# A nanobody against a Mesorhizobium YCII-related protein

The target is a YCII-related domain-containing protein from an unclassified Mesorhizobium, and the sequence used may represent just one domain of it. The site is a largely helical surface that runs through a short loop into a β-strand, offering a mixture of charged, polar and hydrophobic side chains. The binder is a nanobody that meets it with all three CDR loops and part of its framework.

Target sequence: MSTFREAVHASEQESTQGMLGLLVYALLLEKTPLWNEDAGGRIARIGEHIGYYAELERQNKVFLAGPFVDDPDHPDGMILLKVASEAEAHEIAQGDIFHVLKYRTYRVRPWLINKGALDLSVHFSDRSFNLA

Starting nanobody: QVQLVESGGGLVQAGGSLRLSCAASGSISSILIMGWYRQAPGKERELVAAIISSGKIVYADSVKGRFTISRDNAKNTVYLQMNSLKPEDTAVYYCNFDAIPKPGGWYNEYDYWGKGTPVTVSS

This is the structural model for those sequences.
């Protein structure tokens, strides 16, 4: 298993030379049946859940995060972690109160960001910015 | 092959106490969470108590002050001391260990569950 993964990574490095090559770890979050069956308990803990990832964002460990919106209840989501290892990504995912209470499970997938664009406007007078 | 084995369940009168234990048979490399969950008939499994590797402990509100979770890391064993038991604590109690998957494993190979130990609290 590890030898196959290492071989795939090496091949991708050769084909992506000169690209951004930013490695992040995607947490793919999926609800369990308990998500709806104990909505009251989940809602009672949502502040702890939100605060957990807000603190990680302040530590520059959350690159992007948000729900998938193809389900009107928005129970599943993805969090892109800028962390040192797959092991650290598992530590973060397992420390989430929604995981501990089994409202959600997760999978970790390493994701190599090679392309993207960001337009940023900075307004000096009111010290604001806009993302396009 | 890793198996979790619960023990200590049984029949007890309301107000009584039980101590559950759970140990892994086999090797689990990096355990991050040790916990107890319970399932009453017709319901989903729900948290009772968990210890995270940081030392943080999470209890269900319904058991706070009555149940105490503890662990012995050298033996990969988790305990649940259940005091002041009530009929509503009647359930099958399962232990759960979550661990960091071995390198190269991207599946949900991080959670291990015991077969459960019945607890019945009679009035």
């Amino acid at each position: 298993m590890s030898t196959f993964r290492e071989a795939v990574h090496a091949s991708e490095q050769e084909s992506t030379q000169g690209m951004l090559g930013l490695l992040v770890y995607a947490l793919l979050l999926e609800k369990t049946p308990l998500w709806n069956e104990d909505a009251g308990g989940r809602i009672a803990r949502i502040g702890e859940h939100i605060g957990y990832y807000a603190e990680l964002e302040r530590q520059n460990k959350v690159f992007l995060a948000g729900p998938f919106v193809d389900d009107p209840d928005h129970p599943d989501g993805m969090i892109l972690l800028k962390v040192a290892s797959e092991a650290e990504a598992h530590e973060i995912a397992q420390g989430d109160i929604f995981h501990v209470l089994k409202y959600r499970t997760y999978r970790v997938r390493p994701w190599l960001i090679n392309k993207g664009a960001l337009d940023l406007s900075v307004h000096f007078s009111d010290r604001s910015f806009n993302l396009a | 092959q890793v198996q979790l084995v619960e023990s200590g369940g049984g029949l007890v009168q309301a107000g009584g106490s039980l101590r559950l234990s759970c140990a892994a048979s086999g090797s689990i490399s990096s355990i991050l969470i040790m916990g107890w969950y319970r399932q009453a008939p017709g319901k989903e499994r729900e948290l009772v108590a968990a210890i995270i590797s940081s030392g943080k402990i999470v209890y269900a509100d319904s058991v706070k002050g009555r149940f105490t979770i503890s662990r012995d890391n050298a033996k990969n064993t988790v305990y649940l001391q259940m005091n002041s038991l009530k009929p509503e604590d009647t359930a099958v109690y399962y232990c759960n260990f979550d661990a960091i998957p071995k390198p190269g494993g991207w599946y949900n190979e991080y959670d291990y569950w015991g077969k459960g130990t019945p607890v019945t609290v009679s009035s």

Both chains are numbered sequentially, so nanobody positions follow no antibody numbering scheme. Each effect described here is computed from a predicted complex, and neither structures nor outcomes are measured. Every design is built on, and compared with, the best one so far, called the parent. All substitutions are in the nanobody.

## Design 1: p.Asp98Asn + p.Pro101Ser

In CDR3, Asp98 forms a salt bridge with target Lys102 and a hydrogen bond with target His99, while Pro101 rests against target His90. Replacing them with asparagine and serine is predicted to weaken binding, and the parent stays.

The variant cannot be placed on the target with confidence. Asparagine gives up the charge that complements the lysine, and serine loosens a backbone that proline restrains. Either could be responsible.

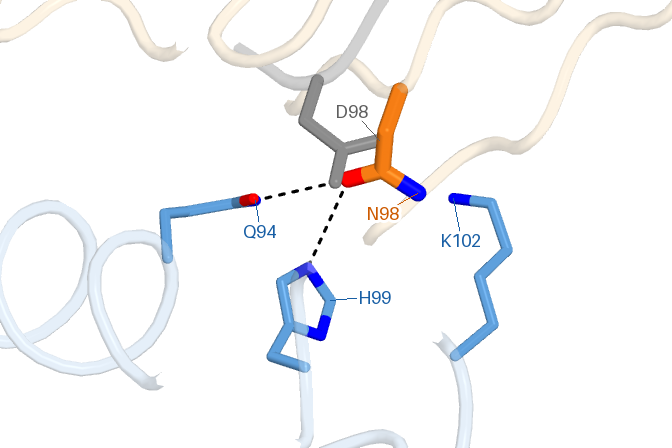
The p.Asp98Asn substitution beside target Gln94, His99 and Lys102, with the old side chain in gray, the new one in orange and target residues in blue. In every panel, a dashed line is a polar contact in that particular model; the text counts only contacts that most of the models share.

## Design 2: p.Ile100Met

Ile100 of CDR3 lies along a target helix, touching Ala87, His90 and Glu91. With methionine here, the design scores level with the parent and is not kept.

Met100 retains target Ala87 and His90 but leaves Glu91, and the nanobody shifts. Its Trp106 reaches target Leu28 and Glu30, while its Asp98 loses the hydrogen bond to target His99. These and other gains and losses appear to cancel.

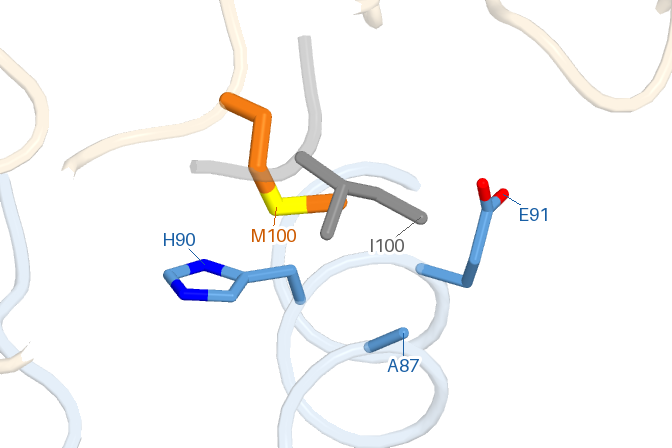
The p.Ile100Met substitution with target Ala87, His90 and Glu91.

## Design 3: p.Ile33Phe + p.Asn108Arg

Ile33 in CDR1 leans on target Gln94, and Asn108 in CDR3 only grazes target Tyr106 and Arg107. The two larger replacements are expected to hurt badly, so neither is retained.

No reliable binding arrangement emerges. Phenylalanine may be too bulky beside the glutamine, or the new arginine may be repelled by target Arg107, but this pairing cannot separate the two.

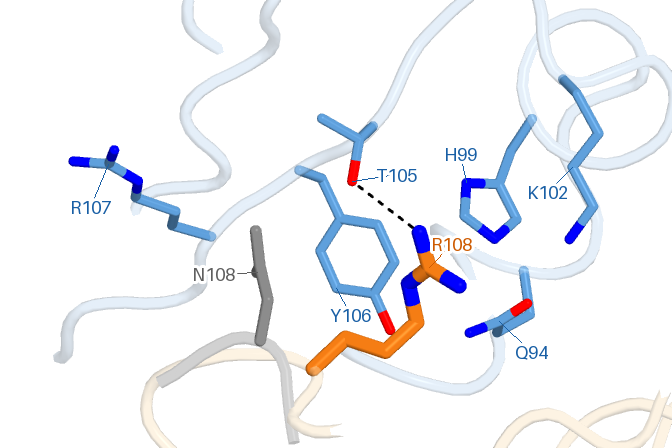
The p.Asn108Arg substitution near target Thr105, Tyr106 and Arg107.

## Design 4: p.Asn96Gly + p.Tyr110Phe

Asn96, at the base of CDR3, hydrogen-bonds to target Lys102. Nanobody Tyr110 contacts target His99 and Tyr106 and forms a hydrogen bond with the latter's backbone. The double substitution scores far below the parent and is dropped.

Again the complex is too uncertain for contacts to be read. Each change removes a hydrogen-bonding group, and glycine may also make the foot of the loop more mobile.

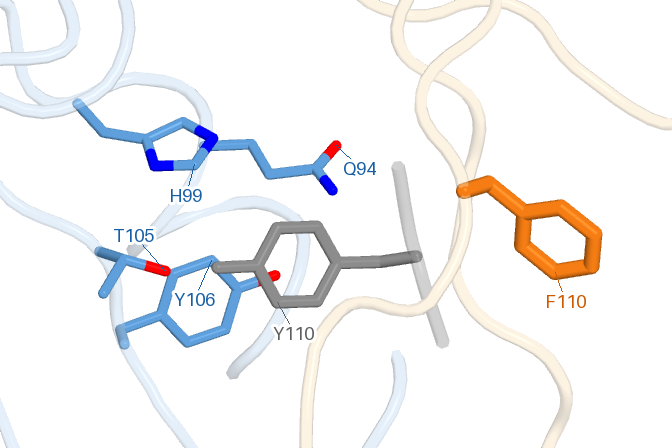
The p.Tyr110Phe substitution with target His99, Thr105 and Tyr106.

## Design 5: p.Leu32Gln

Leu32 in CDR1 sits against target Glu91 and Gln94. Glutamine at this position is predicted to strengthen binding, and the design becomes the parent.

Gln32 touches only target Gln94, and a polar amide plausibly suits this polar surface better than leucine does. CDR3 also rearranges: Tyr107 now contacts and hydrogen-bonds to target His99, and the Gly104 backbone bonds to target Glu86. Nanobody Tyr110 loses its contacts with target His99 and Tyr106, so these are evidently dispensable. Part of the gain may arise well away from the substitution.

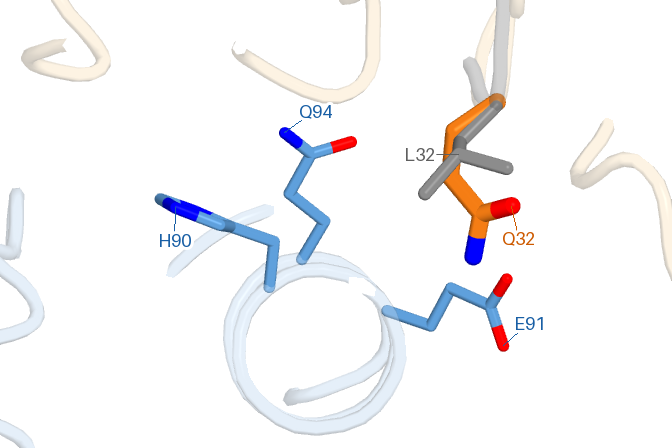
The p.Leu32Gln substitution with target His90, Glu91 and Gln94.

## Design 6: p.Lys56Asp + p.Gly104Asp

Lys56 in CDR2 makes a salt bridge with target Glu48, and Gly104 in CDR3 has its new backbone bond to target Glu86. Aspartate at both positions is predicted to weaken binding sharply, leaving the parent in place.

The model finds no convincing way to dock this variant. Each substitution brings a negative charge toward a target glutamate, so repulsion is a likely cause. Losing glycine's backbone freedom could add to it.

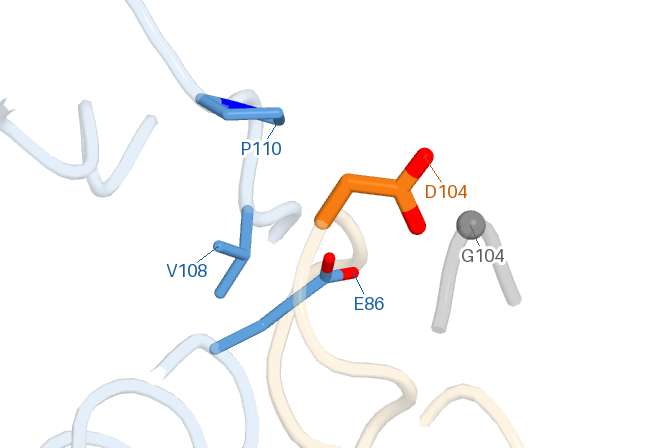
The p.Gly104Asp substitution, with the variant laid onto the parent's pose, and target Glu86, Val108 and Pro110.

## Design 7: p.Ser30Arg + p.Tyr107Ser

Ser30 in CDR1 has no lasting contact with the target. Tyr107 in CDR3 hydrogen-bonds to target His99 and Lys102 and lies against target His99 and Tyr106. This design scores above the parent, and both substitutions are carried forward.

Arg30 likewise finds no stable partner. Ser107 pairs backbone to backbone with target Tyr106 and makes a further hydrogen bond to that residue's main chain. Nanobody Pro101 gains contact with the same tyrosine, and nanobody Trp106 reaches target Leu28 and Glu30. Meanwhile Ile100 lets go of target Ala87 and Glu91, and Val58 of target Val100. The small serine probably lets CDR3 settle against the target strand, although a contribution from Arg30 cannot be excluded.

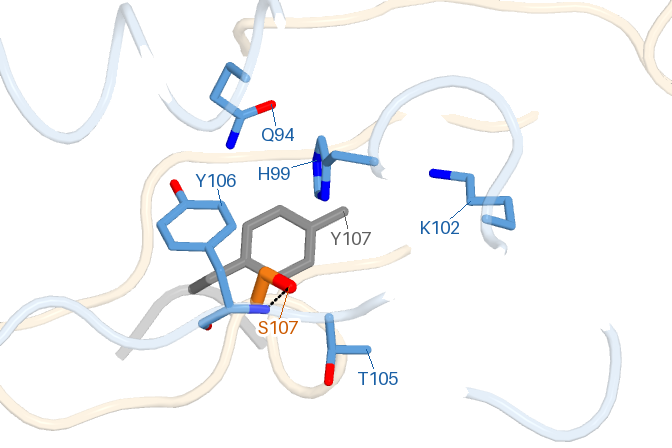
The p.Tyr107Ser substitution with target His99, Lys102, Thr105 and Tyr106.

## Design 8: p.Tyr59Asp

Tyr59 in CDR2 hydrogen-bonds to target Arg45 through its backbone. Aspartate is expected neither to help nor to hurt, and the parent is unchanged.

The backbone bond persists, and neighbouring Val58 regains contact with target Val100. A bond made by the main chain can survive a very different side chain, which probably explains the tolerance.

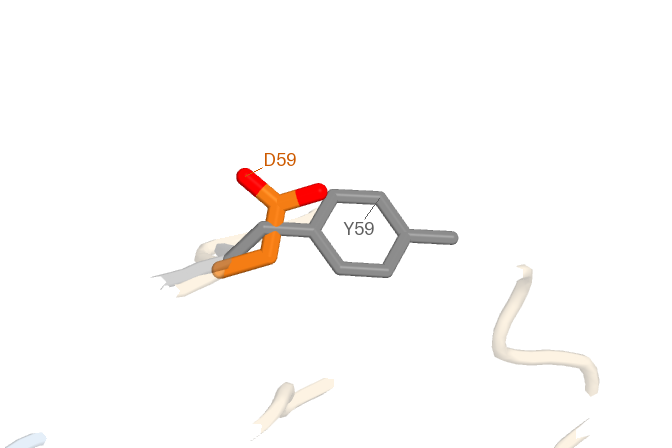
The p.Tyr59Asp substitution, with no target residue close enough to be drawn.

## Design 9: p.Ile100Val + p.Trp106Phe

In CDR3, Ile100 now touches only target His90, whereas Trp106 spreads across target Leu28, Glu30, Thr105, Tyr106 and Arg107. Shrinking both side chains is expected to hurt, and the design is set aside.

Val100 still meets target His90, but Phe106 keeps only target Arg107. The smaller ring seems unable to span the strand surface that tryptophan covers. This makes it the likelier cause, though neither substitution is tested alone.

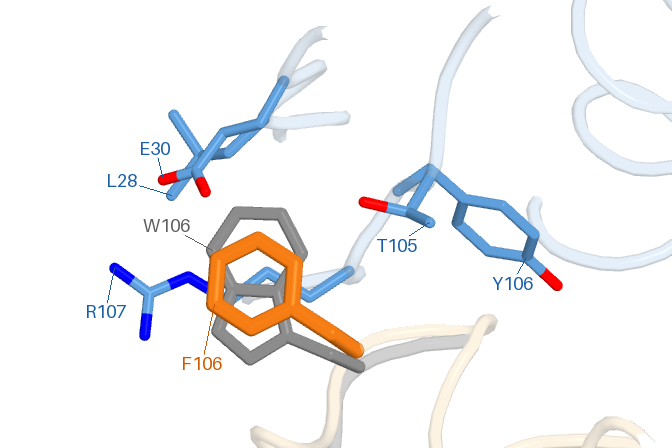
The p.Trp106Phe substitution with target Leu28, Glu30, Thr105, Tyr106 and Arg107.

## Design 10: p.Ile33Asn + p.Tyr59Phe

Ile33 in CDR1 rests on target Gln94, and Tyr59 in CDR2 offers its backbone to target Arg45. Together the substitutions are predicted to strengthen binding, and this design takes over as the parent.

Asn33 hydrogen-bonds to the backbone of target Gln94, while Phe59 preserves the existing bond to Arg45. Since position 59 has already accepted aspartate without effect, the asparagine's new polar contact is the more probable source of the gain.

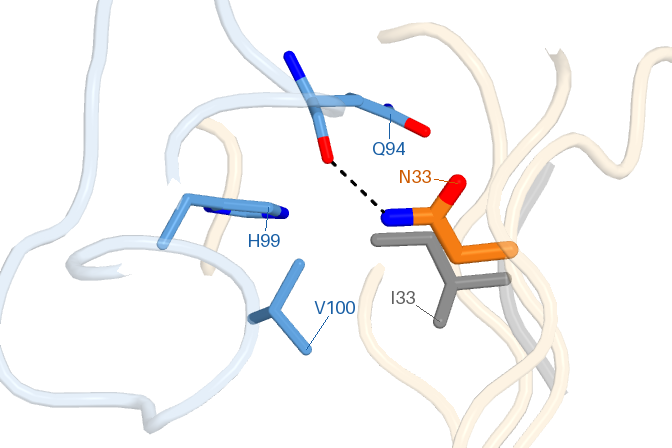
The p.Ile33Asn substitution with target Gln94, His99 and Val100.

## Design 11: p.Lys56Arg + p.Ile100Leu

Lys56 of CDR2 pairs with target Glu48, and Ile100 of CDR3 touches target His90. With arginine and leucine, predicted binding is essentially unchanged, and the parent remains.

Arg56 trades the salt bridge for a hydrogen bond to the backbone of target Gly95, and Leu100 keeps the histidine contact. Both changes may be neutral, or their effects may offset each other.

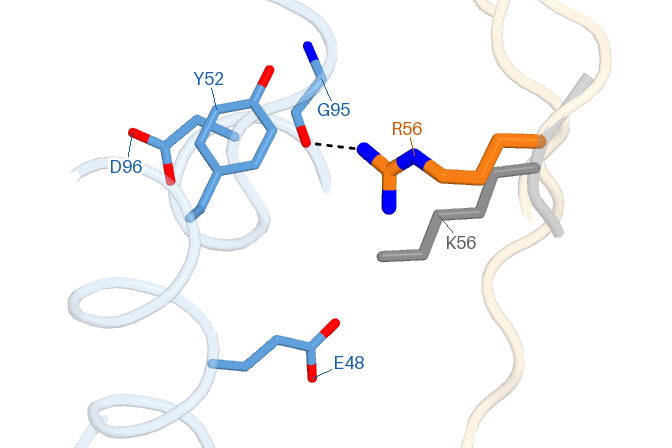
The p.Lys56Arg substitution with target Glu48, Tyr52, Gly95 and Asp96.

## Design 12: p.Ile100Leu

Here only Ile100, the CDR3 residue against target His90, is replaced. The design scores on a par with the parent and is not adopted.

Leucine makes the same contact. As with methionine earlier, the histidine appears to accept an aliphatic neighbour of about this size, however it is branched.

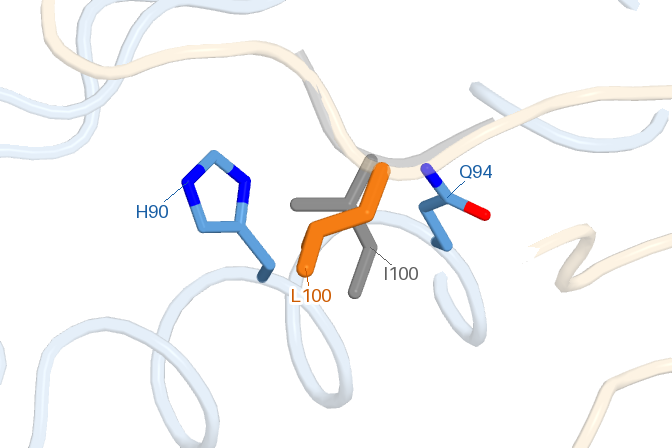
The p.Ile100Leu substitution with target His90 and Gln94.

## Design 13: p.Asn33Ile + p.Ile100Leu

Asn33 in CDR1, bonded to the backbone of target Gln94, returns to isoleucine, and Ile100 beside target His90 again becomes leucine. The combination scores below the parent, which is retained.

Leu100 holds its contact, but Ile33 can only rest against target Gln94. Nanobody Ala99 also loses its backbone bond to that glutamine, and framework Glu44 parts from target Leu34 and Glu37. Because leucine alone is neutral, the loss points to position 33 and supports the value of its hydrogen bond.

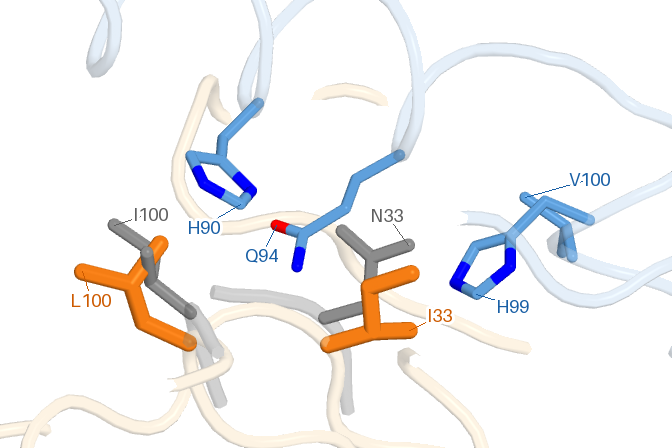
The p.Asn33Ile + p.Ile100Leu substitutions with target His90, Gln94, His99 and Val100.

## Design 14: p.Lys56Arg

Lys56, the CDR2 partner of target Glu48, now changes by itself. No real difference in binding is predicted, so lysine stays.

Arg56 again bonds to the backbone of target Gly95 in place of the salt bridge. That particular ion pair thus seems replaceable, at least when the side chain stays positive and finds another partner.

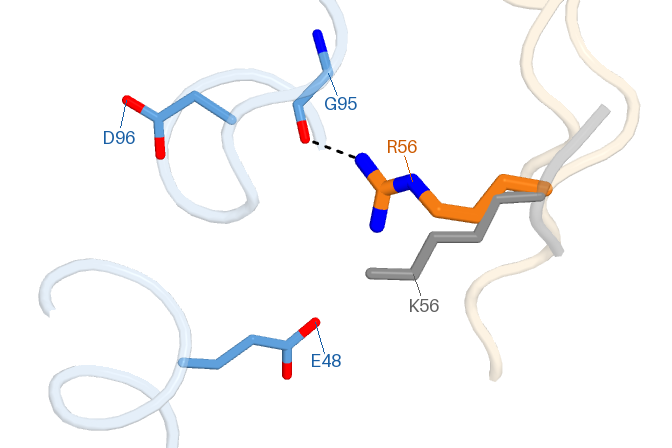
The p.Lys56Arg substitution with target Glu48, Gly95 and Asp96.

## Design 15: p.Pro103Ala + p.Gly105Arg

Near the tip of CDR3, Pro103 brushes target Glu86, and Gly105 skims target Tyr106 and Arg107. Alanine and arginine leave the design scoring about even with the parent, and neither is kept.

The new residues have the same faint contacts as the old. Both positions seem to lie at the rim of the interface, where even a long, charged side chain can be accommodated.

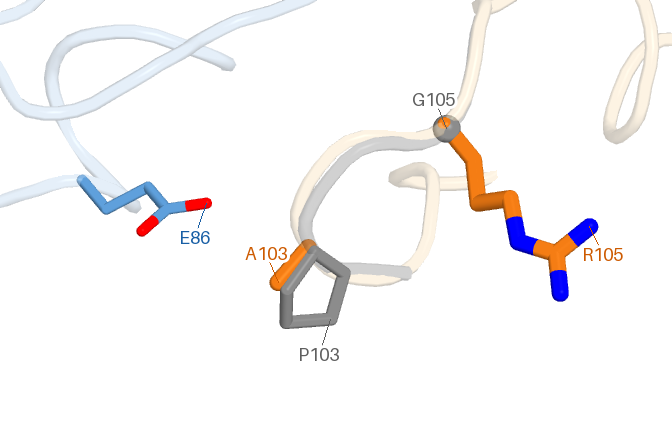
The p.Pro103Ala + p.Gly105Arg substitutions with target Glu86.

## Design 16: p.Ile100Tyr + p.Ser107Phe

In CDR3, Ile100 contacts target His90, and Ser107 lies against target Tyr106, hydrogen-bonded to its backbone. Introducing two aromatic rings is expected to hurt severely, and the parent stands.

Tyr100 touches target Ala87 and His90 and bonds to the Ala87 backbone. Phe107 contacts target Gln94, His99 and Tyr106, keeping the backbone pairing but losing serine's additional bond. Nanobody Asn108 gains bonds to target Thr105, whereas Asp98 loses its bond to target His99 and Glu44 leaves target Leu34 and Glu37. The new contacts do not account for so large a drop. One or both rings may push the loop out of a better fit.

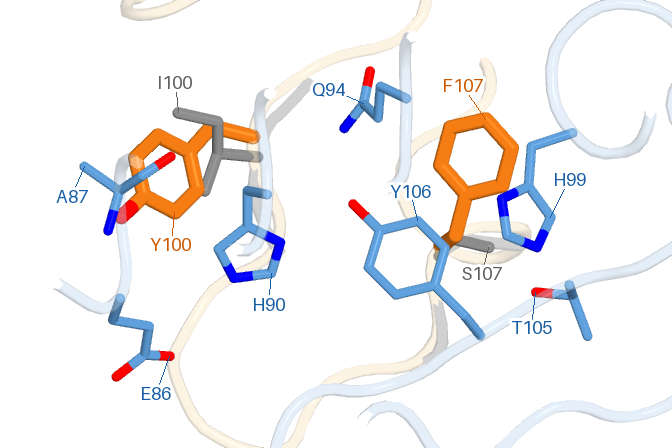
The p.Ile100Tyr + p.Ser107Phe substitutions with target Ala87, His90, Gln94, His99 and Tyr106.

## Design 17: p.Ile100Leu + p.Pro103Asn

Ile100 of CDR3 sits on target His90, and Pro103 makes only glancing contact with target Glu86. The pair is expected to make little difference, and the parent is kept.

Leu100 maintains its contact, Asn103 has no consistent partner, and nanobody Ala99 loses its backbone bond to target Gln94. That bond is therefore unlikely to explain the decline in design 13 by itself.

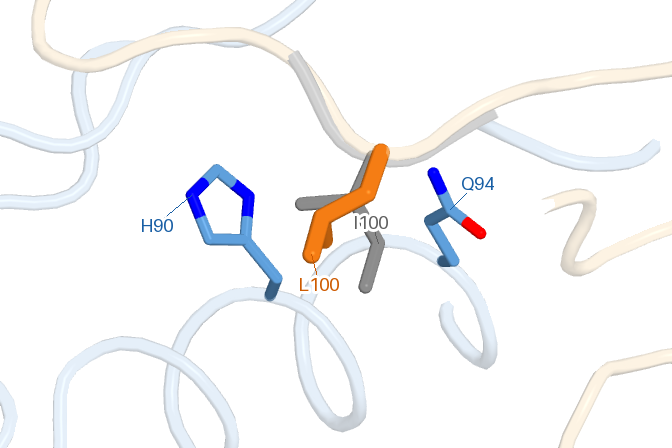
The p.Ile100Leu substitution with target His90 and Gln94.

## The resulting nanobody

The best is design 10, which carries p.Ser30Arg + p.Leu32Gln + p.Ile33Asn + p.Tyr59Phe + p.Tyr107Ser. It scores far above the starting nanobody, although its modelled interface is only moderately certain.

Final nanobody: QVQLVESGGGLVQAGGSLRLSCAASGSISRIQNMGWYRQAPGKERELVAAIISSGKIVFADSVKGRFTISRDNAKNTVYLQMNSLKPEDTAVYYCNFDAIPKPGGWSNEYDYWGKGTPVTVSS

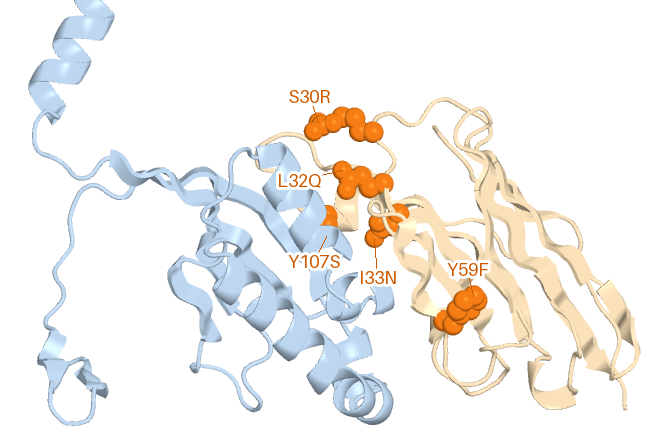
The whole final complex, with the target in pale blue, the nanobody in pale orange and the side chains that differ from the start as orange spheres.

## What the target asks of a binder

Around target Gln94, the predictions favor amide side chains in CDR1, with glutamine at position 32 and asparagine at 33. These preferences have the most direct support. Along the target strand, they favor a broad tryptophan at nanobody position 106 and a small serine at 107 that lies close to the backbone of target Tyr106, though both inferences rest on paired substitutions.

Target Lys102 is surrounded by nanobody Asn96, Asp98 and Asp111, together with framework Tyr37 and Trp113. Nanobody Leu47 and Val58 cover target Leu101 and Ile97. None of these binder residues is varied alone, but the models suggest preserving both the polar and acidic partners of the lysine and the hydrophobic cover nearby.

Other nanobody positions allow more choice. Position 100 accepts isoleucine, leucine or methionine against target His90, position 56 accepts lysine or arginine, and positions 59, 103 and 105 tolerate the replacements tried. The predictions disfavor isoleucine at 33 and, with less certainty about the individual culprit, acidic residues facing target Glu48 and Glu86, bulky rings at 33, 100 and 107, a smaller ring at 106, and removal of the groups that engage target Lys102.